The target is an NYN domain-containing protein from Candidatus Pacearchaeota.

Target sequence: MNKKEKIYKEEKYNNNVIYPGDLSGLPDVFSNILVFIDNPYLIRIKKHLFDKKLKYNLKNFVEYLAKKNKLVVDKIFLYDAPPFQGEYDSEENKRKKLYDKFIARFKKEVIIVKEGRTQRLKVDNVFIYHQKAVDVNLGIDLASVPFEFNHIKTIVLISGDSDFVPVVEKLKKQEIKTILWTYFNRDRKSPFSKSNELIKSVDKYVKLTKEDFEEARE

Starting binder: QKIWTPAEVEAEMDRKLEEVRRAFEDPASTQADRVRALSRLRDFAHEIALQSSQDPSGAFSRRVLRFLGQ

Backbone model:
């Protein structure tokens, strides 16, 4: 929470100063939004665009894009699953420790984290990893917006998954606008091919760019 | 811990989705009733997620998401 914003509100309401015209002449208040982040998706975009590690602050990234689009962030929900926890000096354990550091930072920044689970399978003597319940957590929370946040009329979804189309369309019928922040490129073989169904289901979309991440670089 | 057969998963999924449907359609339902029904569905989804043989293709998750749009 920004202390300057809090102080401004208290001073504006707490003194006997009349603001004729100041309130009537100000632009309309920016729309208050909830942001719902499919974090595995966002991580894949980051890896694709920056081949090597980009160090950036996720909250600053969201706030920058929101401000650029005249939106005020109310809450940020982040959906992920912890990596499979292996033995204490394994690569799996190292990934889990790194994940835990990011999650702890997100929570300090007042990001609401919802976790699924990571399953490890052994196929042909190679471990493969599947994330479970991440999209269901996100979808259920989207469906809950009209009931849990009845003052919210606009939400932001960071995703490329057309499986969210039904819930997005339901929100639209309930007069809740969805703004999609998504990434795609022109390579039809890319895992980042354009999700036309998802894009068509939302009220507005913003294509994420490399420059957007650079603005939040640490 | 219960180990679910595919038939049991399907039956329980039907029950959980019906609970959600009733919570949303019944005029007597409160907002708390709706949240509770969704929470129970979430809990079931997490339990099944740990038993990979129950959703090898992601069909369970897609069914839930499709239902939430109805």
């Amino acid at each position: 929470m920004n202390k300057k914003e809090k102080i401004y509100k208290e001073e504006k309401y707490n003194n006997n100063v009349i603001y004729p015209g100041d309130l009537s002449g100000l632009p309309d208040v920016f729309s208050n939004i909830l942001v719902f982040i499919d974090n595995p998706y966002l991580i894949r975009i980051k890896k694709h665009l920056f081949d090597k590690k980009l160090k950036y602050n996720l909250k600053n990234f969201v706030e920058y894009l929101a401000k650029k689009n005249k939106l005020v962030v109310d809450k940020i929900f982040l959906y992920d699953a912890p990596p499979f926890q292996g033995e204490y000096d394994s690569e799996e354990n190292k990934r889990k420790k790194l994940y835990d550091k990011f999650i702890a930072r997100f929570k300090k920044e007042v990001i609401i984290v919802k976790e699924g689970r990571t399953q490890r399978l052994k196929v042909d003597n190679v471990f493969i990893y599947h994330q479970k319940a991440v999209d269901v957590n996100l979808g259920i929370d989207l469906a809950s917006v009209p009931f849990e946040f009845n003052h919210i009329k606009t939400i932001v979804l960071i995703s490329g998954d057309s499986d969210f189309v039904p819930v997005v369309e339901k929100l639209k019928k309930q007069e809740i606008k969805t703004i999609l922040w998504t990434y795609f490129n022109r390579d039809r073989k890319s895992p980042f091919s354009k999700s036309n169904e998802l894009i068509k289901s939302v009220d507005k979309y913003v294509k994420l760019t490399k420059e957007d991440f650079e603005e939040a670089r640490e | 811990q219960k180990i679910w057969t595919p038939a049991e998963v399907e039956a329980e999924m039907d029950r959980k989705l019906e609970e959600v449907r009733r919570a949303f359609e019944d005029p007597a339902s409160t907002q708390a009733d709706r949240v509770r029904a969704l929470s129970r569905l979430r809990d079931f989804a997490h339990e099944i997620a740990l038993q990979s043989s129950q959703d090898p293709s992601g069909a369970f998750s897609r069914r839930v998401l499709r239902f939430l749009g109805q």

All structures and changes in binding described here were predicted by a computational model, and none was measured.

## Variant 1: position 13

The swap M13→L, in helix 1 of the binder, ranked better than the starting design. Neither side chain made steady contact with the target. Elsewhere, binder V35 came to rest against target F147, and binder Q51 gained a backbone hydrogen bond to target Q119. Leucine is less flexible than methionine and may have steadied the binder's fold, although the contacts gave no direct explanation. This variant became the reference, the best design so far, on which further swaps were made and judged.

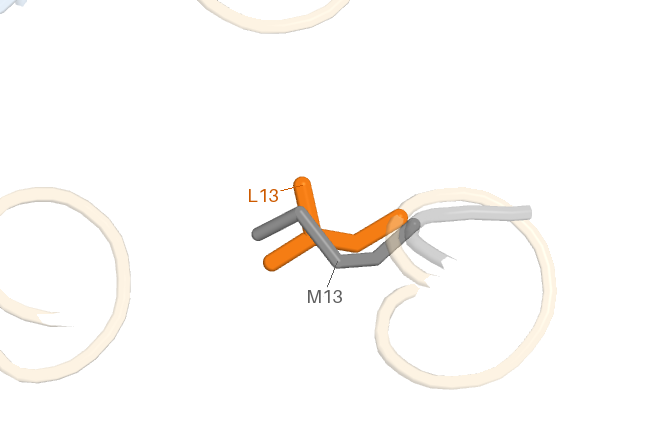
M13→L, with the old side chain in gray and the new one in orange; target residues, blue in these close-ups, are too distant to appear here. The close-ups each come from a single predicted structure, whose polar contacts are dashed; the text goes by what most predictions agree on, which may be fewer bonds.

## Variant 2: position 34

With R34→V in helix 2, the binder was far less likely to bind, by the model. R34 had lain against the ring of target F147, and without it the model could not place the binder reliably. Arginine's long side chain can cover an aromatic face. Valine has little reach and is less comfortable in a helix, and either may have mattered.

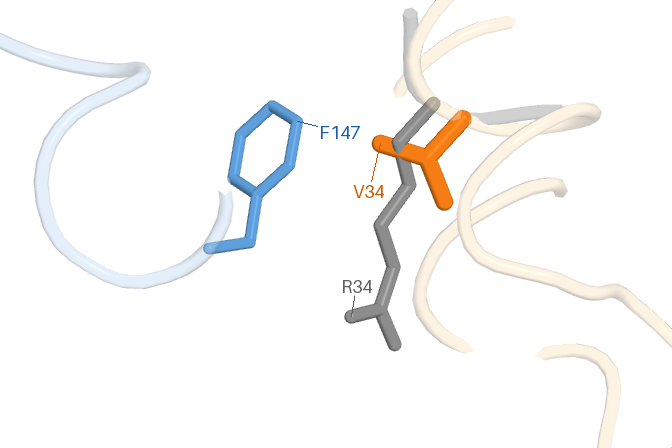
R34→V beside target F147, with the variant laid onto the earlier design's pose.

## Variant 3: positions 41, 49 and 70

Together, L41→Q, A49→G and Q70→K ranked far worse than the reference. In helix 2, L41 had leaned on target I140, whereas the polar glutamine found no steady partner. A49 had nestled against target R117 and K132 and made a backbone hydrogen bond to Q119, but glycine only grazed R117 and K132. At the binder's tail, K70 kept the backbone bond to target K170.

Binder R66 picked up target P166, while binder R42 and Q51 lost their hydrogen bonds to target N137 and Q119. Lost nonpolar contact and a helix loosened by glycine were both plausible causes, but they could not be separated.

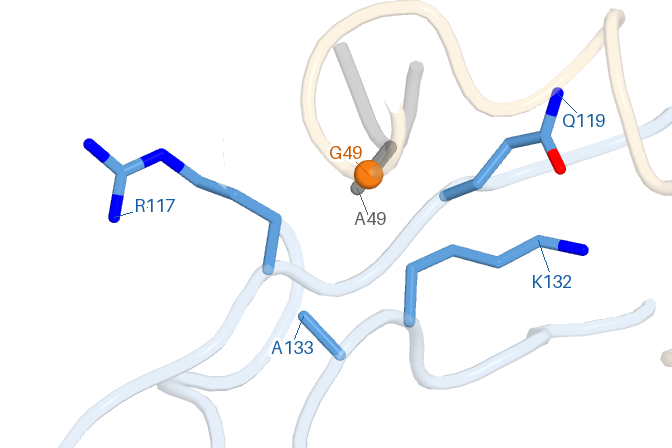
A49→G among target R117, Q119, K132 and A133.

## Variant 4: positions 31, 48 and 49

Q31→L, I48→M and A49→F, all in helix 2, also ranked far worse. L31 stayed against target F147 but could not make glutamine's hydrogen bond to that residue's backbone. M48 lost the faint contact isoleucine had with target Q119. F49 lay against target K132 and A133, giving up R117 and the backbone bond to Q119, and binder V64 parted from target V136. The ring may have been too bulky for a site that alanine had fitted, though no swap could be blamed alone.

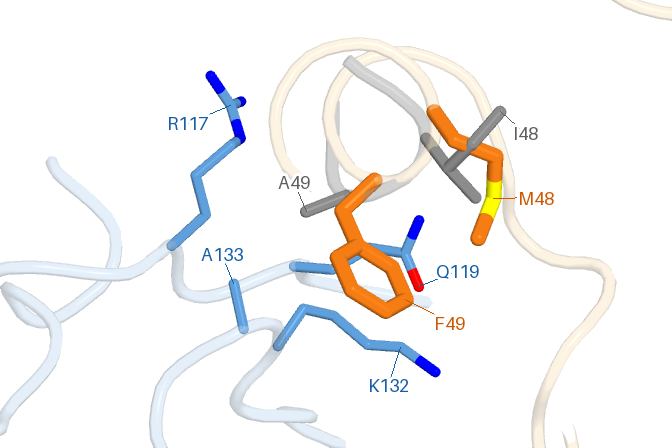
A49→F and I48→M near target R117, Q119, K132 and A133.

## Variant 5: position 68

By the model, L68→T in helix 3 made binding far less likely. Leucine had covered a nonpolar patch formed by target G139, I140, A143 and V167, and threonine reached only A143 and V167. Binder V64 moved against I140, but binder L38 left target F147 and R42 lost its hydrogen bond to target N137. A shorter, partly polar side chain probably filled the patch too poorly.

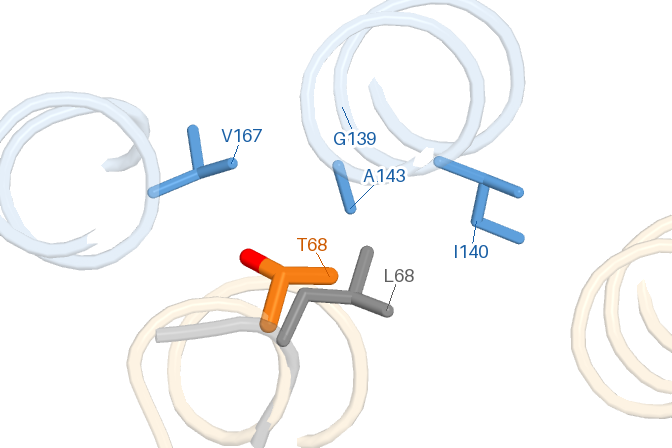
L68→T at target G139, I140, A143 and V167.

## Variant 6: positions 31, 34 and 49

The combination of Q31→H, R34→K and A49→V ranked about level with the reference, which was kept. H31 preserved both the contact with target F147 and the hydrogen bond to its backbone. K34 also lay along F147, suggesting that a long, basic side chain could stand in for arginine where valine could not.

V49 traded target R117 and Q119 for A133 while keeping K132, just as F49 had, so that exchange alone was unlikely to explain variant 4. Binder L38 shifted from target F147 to A143, and the hydrogen bonds of binder R42 and Q51 were lost without an evident net cost.

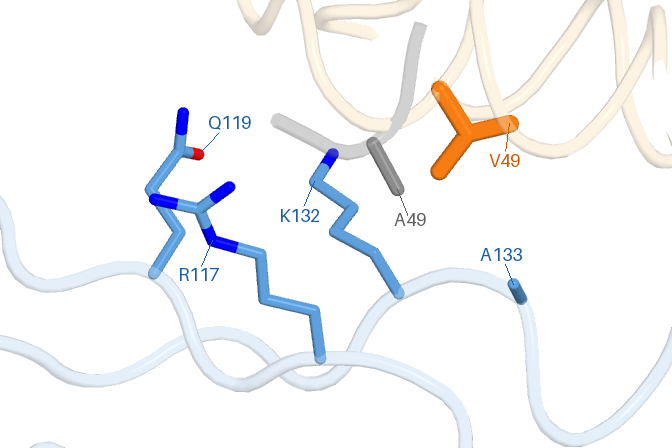
A49→V near target R117, Q119, K132 and A133.

## Variant 7: positions 42, 51 and 62

R42→M, Q51→G and R62→H left the ranking about unchanged and were not carried forward. In helix 2, R42 had rested on target I140, hydrogen-bonded to N137 and formed a salt bridge with D141, while sitting near the like charge of K114. Methionine kept contact with N137 and I140 and shed both the attraction and the repulsion, which may have offset each other.

The backbone bond at binder position 51 moved from target Q119 to R117, and H62 in helix 3 hydrogen-bonded to target D163, which arginine had simply touched. Among smaller shifts, binder A49 lost its bond to Q119. In this combination, at least, the salt bridge appeared dispensable.

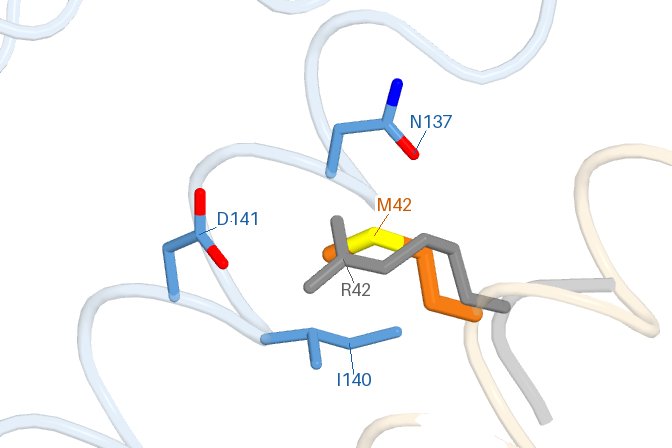
R42→M beside target N137, I140 and D141.

## Variant 8: positions 50, 62 and 66

A variant carrying L50→Y, R62→V and R66→H was far less likely to bind, according to the model. In the reference, L50 in helix 2 had rested on target R117, while in helix 3 R62 had met target D163 and R66 had brushed P166. The variant had no dependable placement from which to read new contacts. Tyrosine may have crowded R117, or losing both arginines may have weakened attraction to the acidic surface around D163.

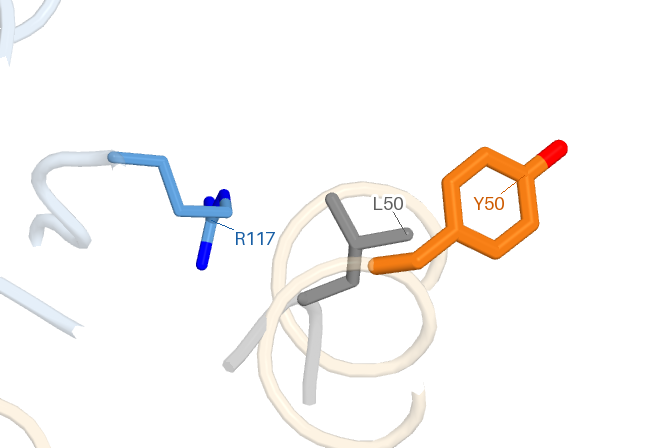
L50→Y next to target R117.

## Variant 9: position 42

R42→P ranked far worse. Proline touched target V136 and I140 but lost the links to N137 and D141, and binder R34, V35 and L38 all came away from target F147. Since methionine had been tolerated without those polar links, the likelier cause was the backbone. Proline lacks the amide hydrogen needed within a helix, and probably distorted helix 2.

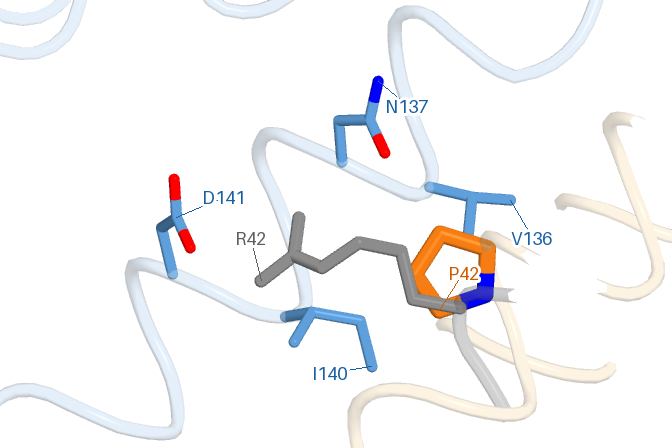
R42→P near target V136, N137, I140 and D141.

## Variant 10: position 65

The swap L65→M in helix 3 ranked worse. Methionine kept leucine's contacts with target D135, D163 and F164 and added G139. However, binder V35 lost target F147, V64 lost target V136, and Q51 lost its backbone bond to target Q119. The more flexible side chain may have seated the helix less firmly, despite its wider reach.

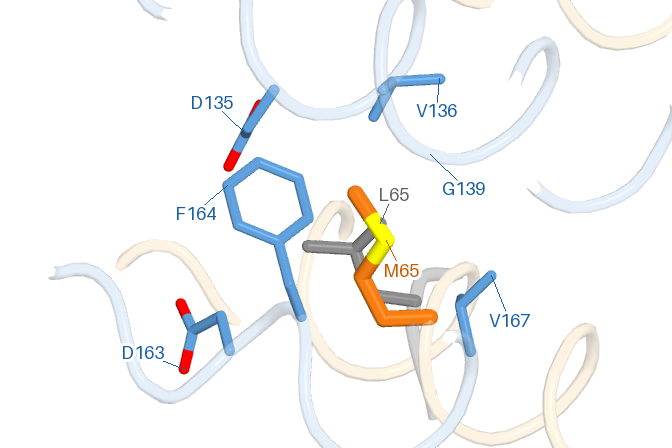
L65→M among target D135, V136, G139, D163, F164 and V167.

## Variant 11: position 68

Binding became far less likely, by the model, with L68→P. Proline left the patch at target G139, I140, A143 and V167 and only skimmed K170. The whole binder shifted, gaining contacts with target A133 and P166 but losing hydrogen bonds to N137 and Q119. As with threonine, leucine's coverage was gone, and proline probably disturbed the end of helix 3 as well.

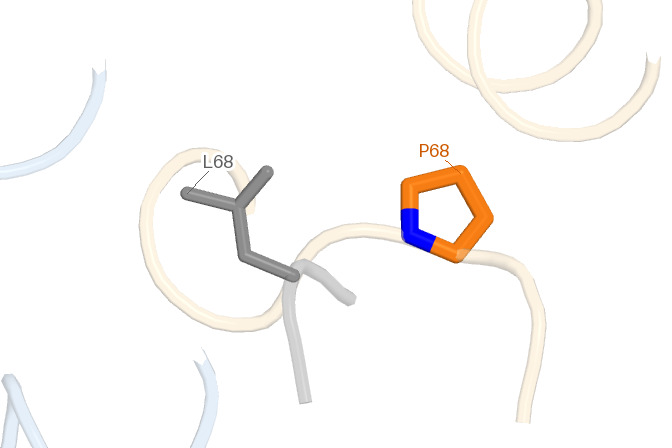
L68→P, with the old binder laid onto the new pose and no target residue close enough to be drawn.

## Variant 12: position 31

Q31→D ranked better and became the reference. Aspartate stayed against target F147 but lost the hydrogen bond to its backbone, while binder L38 moved from F147 to A143. These contacts did not explain the gain, though they showed that the bond was not required. A negative charge near the start of a helix often stabilizes it, which may have helped helix 2.

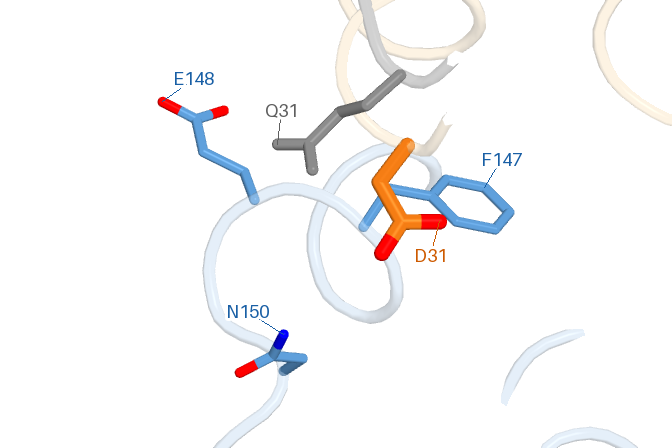
Q31→D near target F147, E148 and N150.

## Variant 13: position 65

With L65→F, the binder was about as likely to bind as the reference, by the model, and leucine was retained. The ring kept target D135, D163 and F164 and extended to V136, G139 and V167. Binder A45 met target V136, and binder S61 hydrogen-bonded to D135. In exchange, binder L68 lost G139 and V167, and A49 lost its bond to target Q119. Phenylalanine seemed partly to take over surface that L68 already covered, leaving little net benefit.

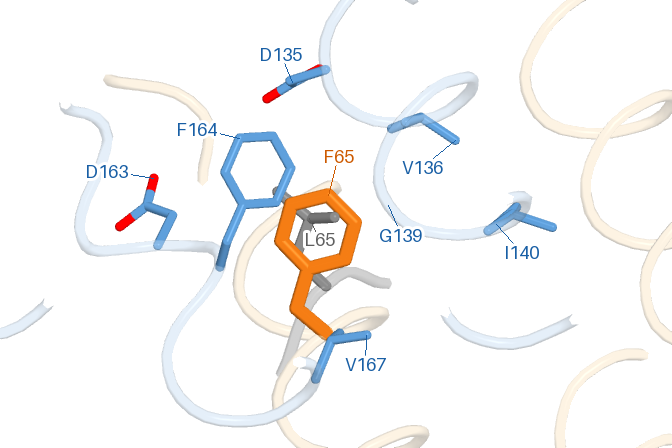
L65→F among target D135, V136, G139, I140, D163, F164 and V167.

## Variant 14: positions 46, 52 and 57

H46→N, S52→L and S57→F together ranked better, and all were carried into the new reference. N46 in helix 2 kept the hydrogen bond to target N137 and added contact with R117. In the loop, S52 had only brushed target Q119 and L121, whereas L52 made backbone hydrogen bonds to Q119 and K132. In helix 3, S57 had lacked a steady partner, but F57 lay against target K132 and A133, where a ring could cover the lysine's nonpolar stem.

Binder A49 settled against R117 and moved its backbone bond from Q119 to K132. Binder D55 lost its own bond to K132, and R62 left target D163. A closer fit along the target's strands probably drove the gain, but no single swap could be credited.

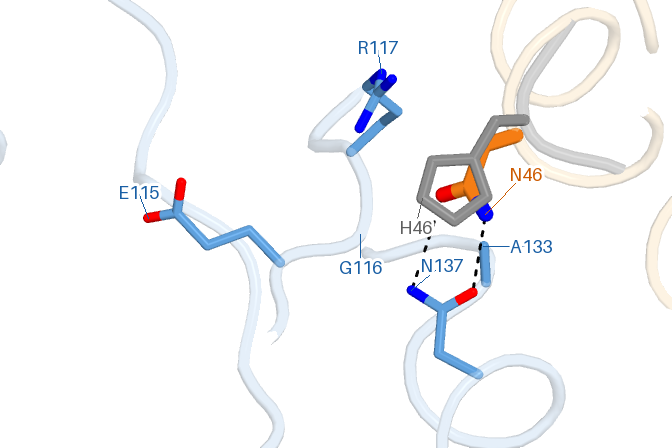
H46→N among target E115, G116, R117, A133 and N137.

## Variant 15: position 53

The loop swap S53→A made no appreciable difference to the ranking and was not kept. Serine had been in marginal contact with target Q119 and K132, and alanine just reached K132. The hydroxyl apparently contributed little.

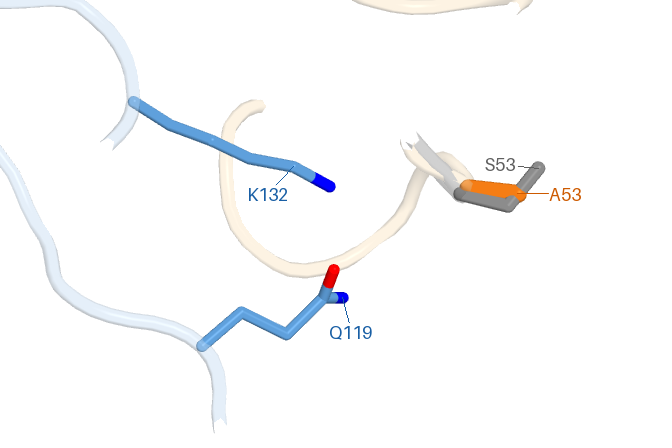
S53→A near target Q119 and K132.

## Variant 16: position 41

L41→V ranked about the same as the reference, so leucine stayed. Valine still touched target I140, while binder A45 gained target V136 and binder V64 lost I140. A smaller nonpolar side chain seemed sufficient here, unlike the glutamine of variant 3, which had lost the contact.

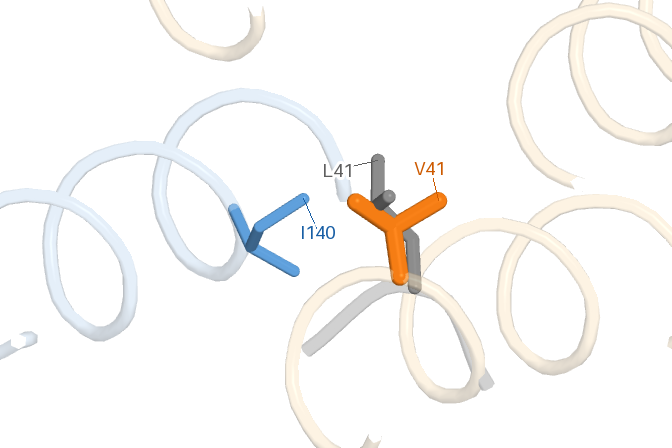
L41→V against target I140.

## What the predictions favor

The best design was variant 14, which carried M13→L, Q31→D, H46→N, S52→L and S57→F. It ranked far better than the start, and its interface was predicted with confidence.

Final binder: QKIWTPAEVEAELDRKLEEVRRAFEDPASTDADRVRALSRLRDFANEIALQLSQDPFGAFSRRVLRFLGQ

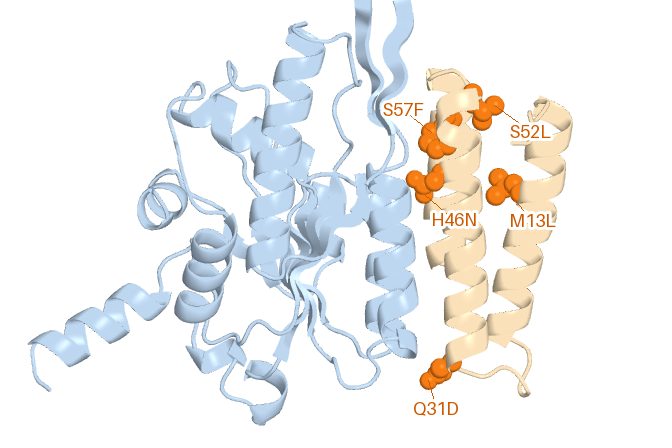
The final complex, with the target in pale blue, the binder in pale orange and the side chains that differ from the start as orange spheres.

The predictions favored nonpolar cover over target I140 and its neighbors, supplied by binder L38, L41, V64 and L68. Leucine at 68 was especially important, while position 41 accepted valine. At 65, beside target F164, leucine or phenylalanine did better than methionine. Target F147 was surrounded by binder F24, D31, R34 and V35, with aspartate preferred at 31 and a long arginine or lysine at 34.

Along target R117, Q119 and K132, the model favored backbone hydrogen bonds from binder A49, L50 and L52, flanked by F57 and by N46 bonded to target N137. The swaps at 46, 52 and 57 were supported only as a set. Away from the interface, leucine was preferred to methionine at 13.

The clearest things to avoid were proline at 42 or 68, threonine at 68 and valine at 34. Glutamine at 41, glycine or phenylalanine at 49 and tyrosine at 50 were suspect, but appeared only alongside other swaps. Extra contacts alone did not reliably improve the ranking, especially when they came at a neighbor's expense.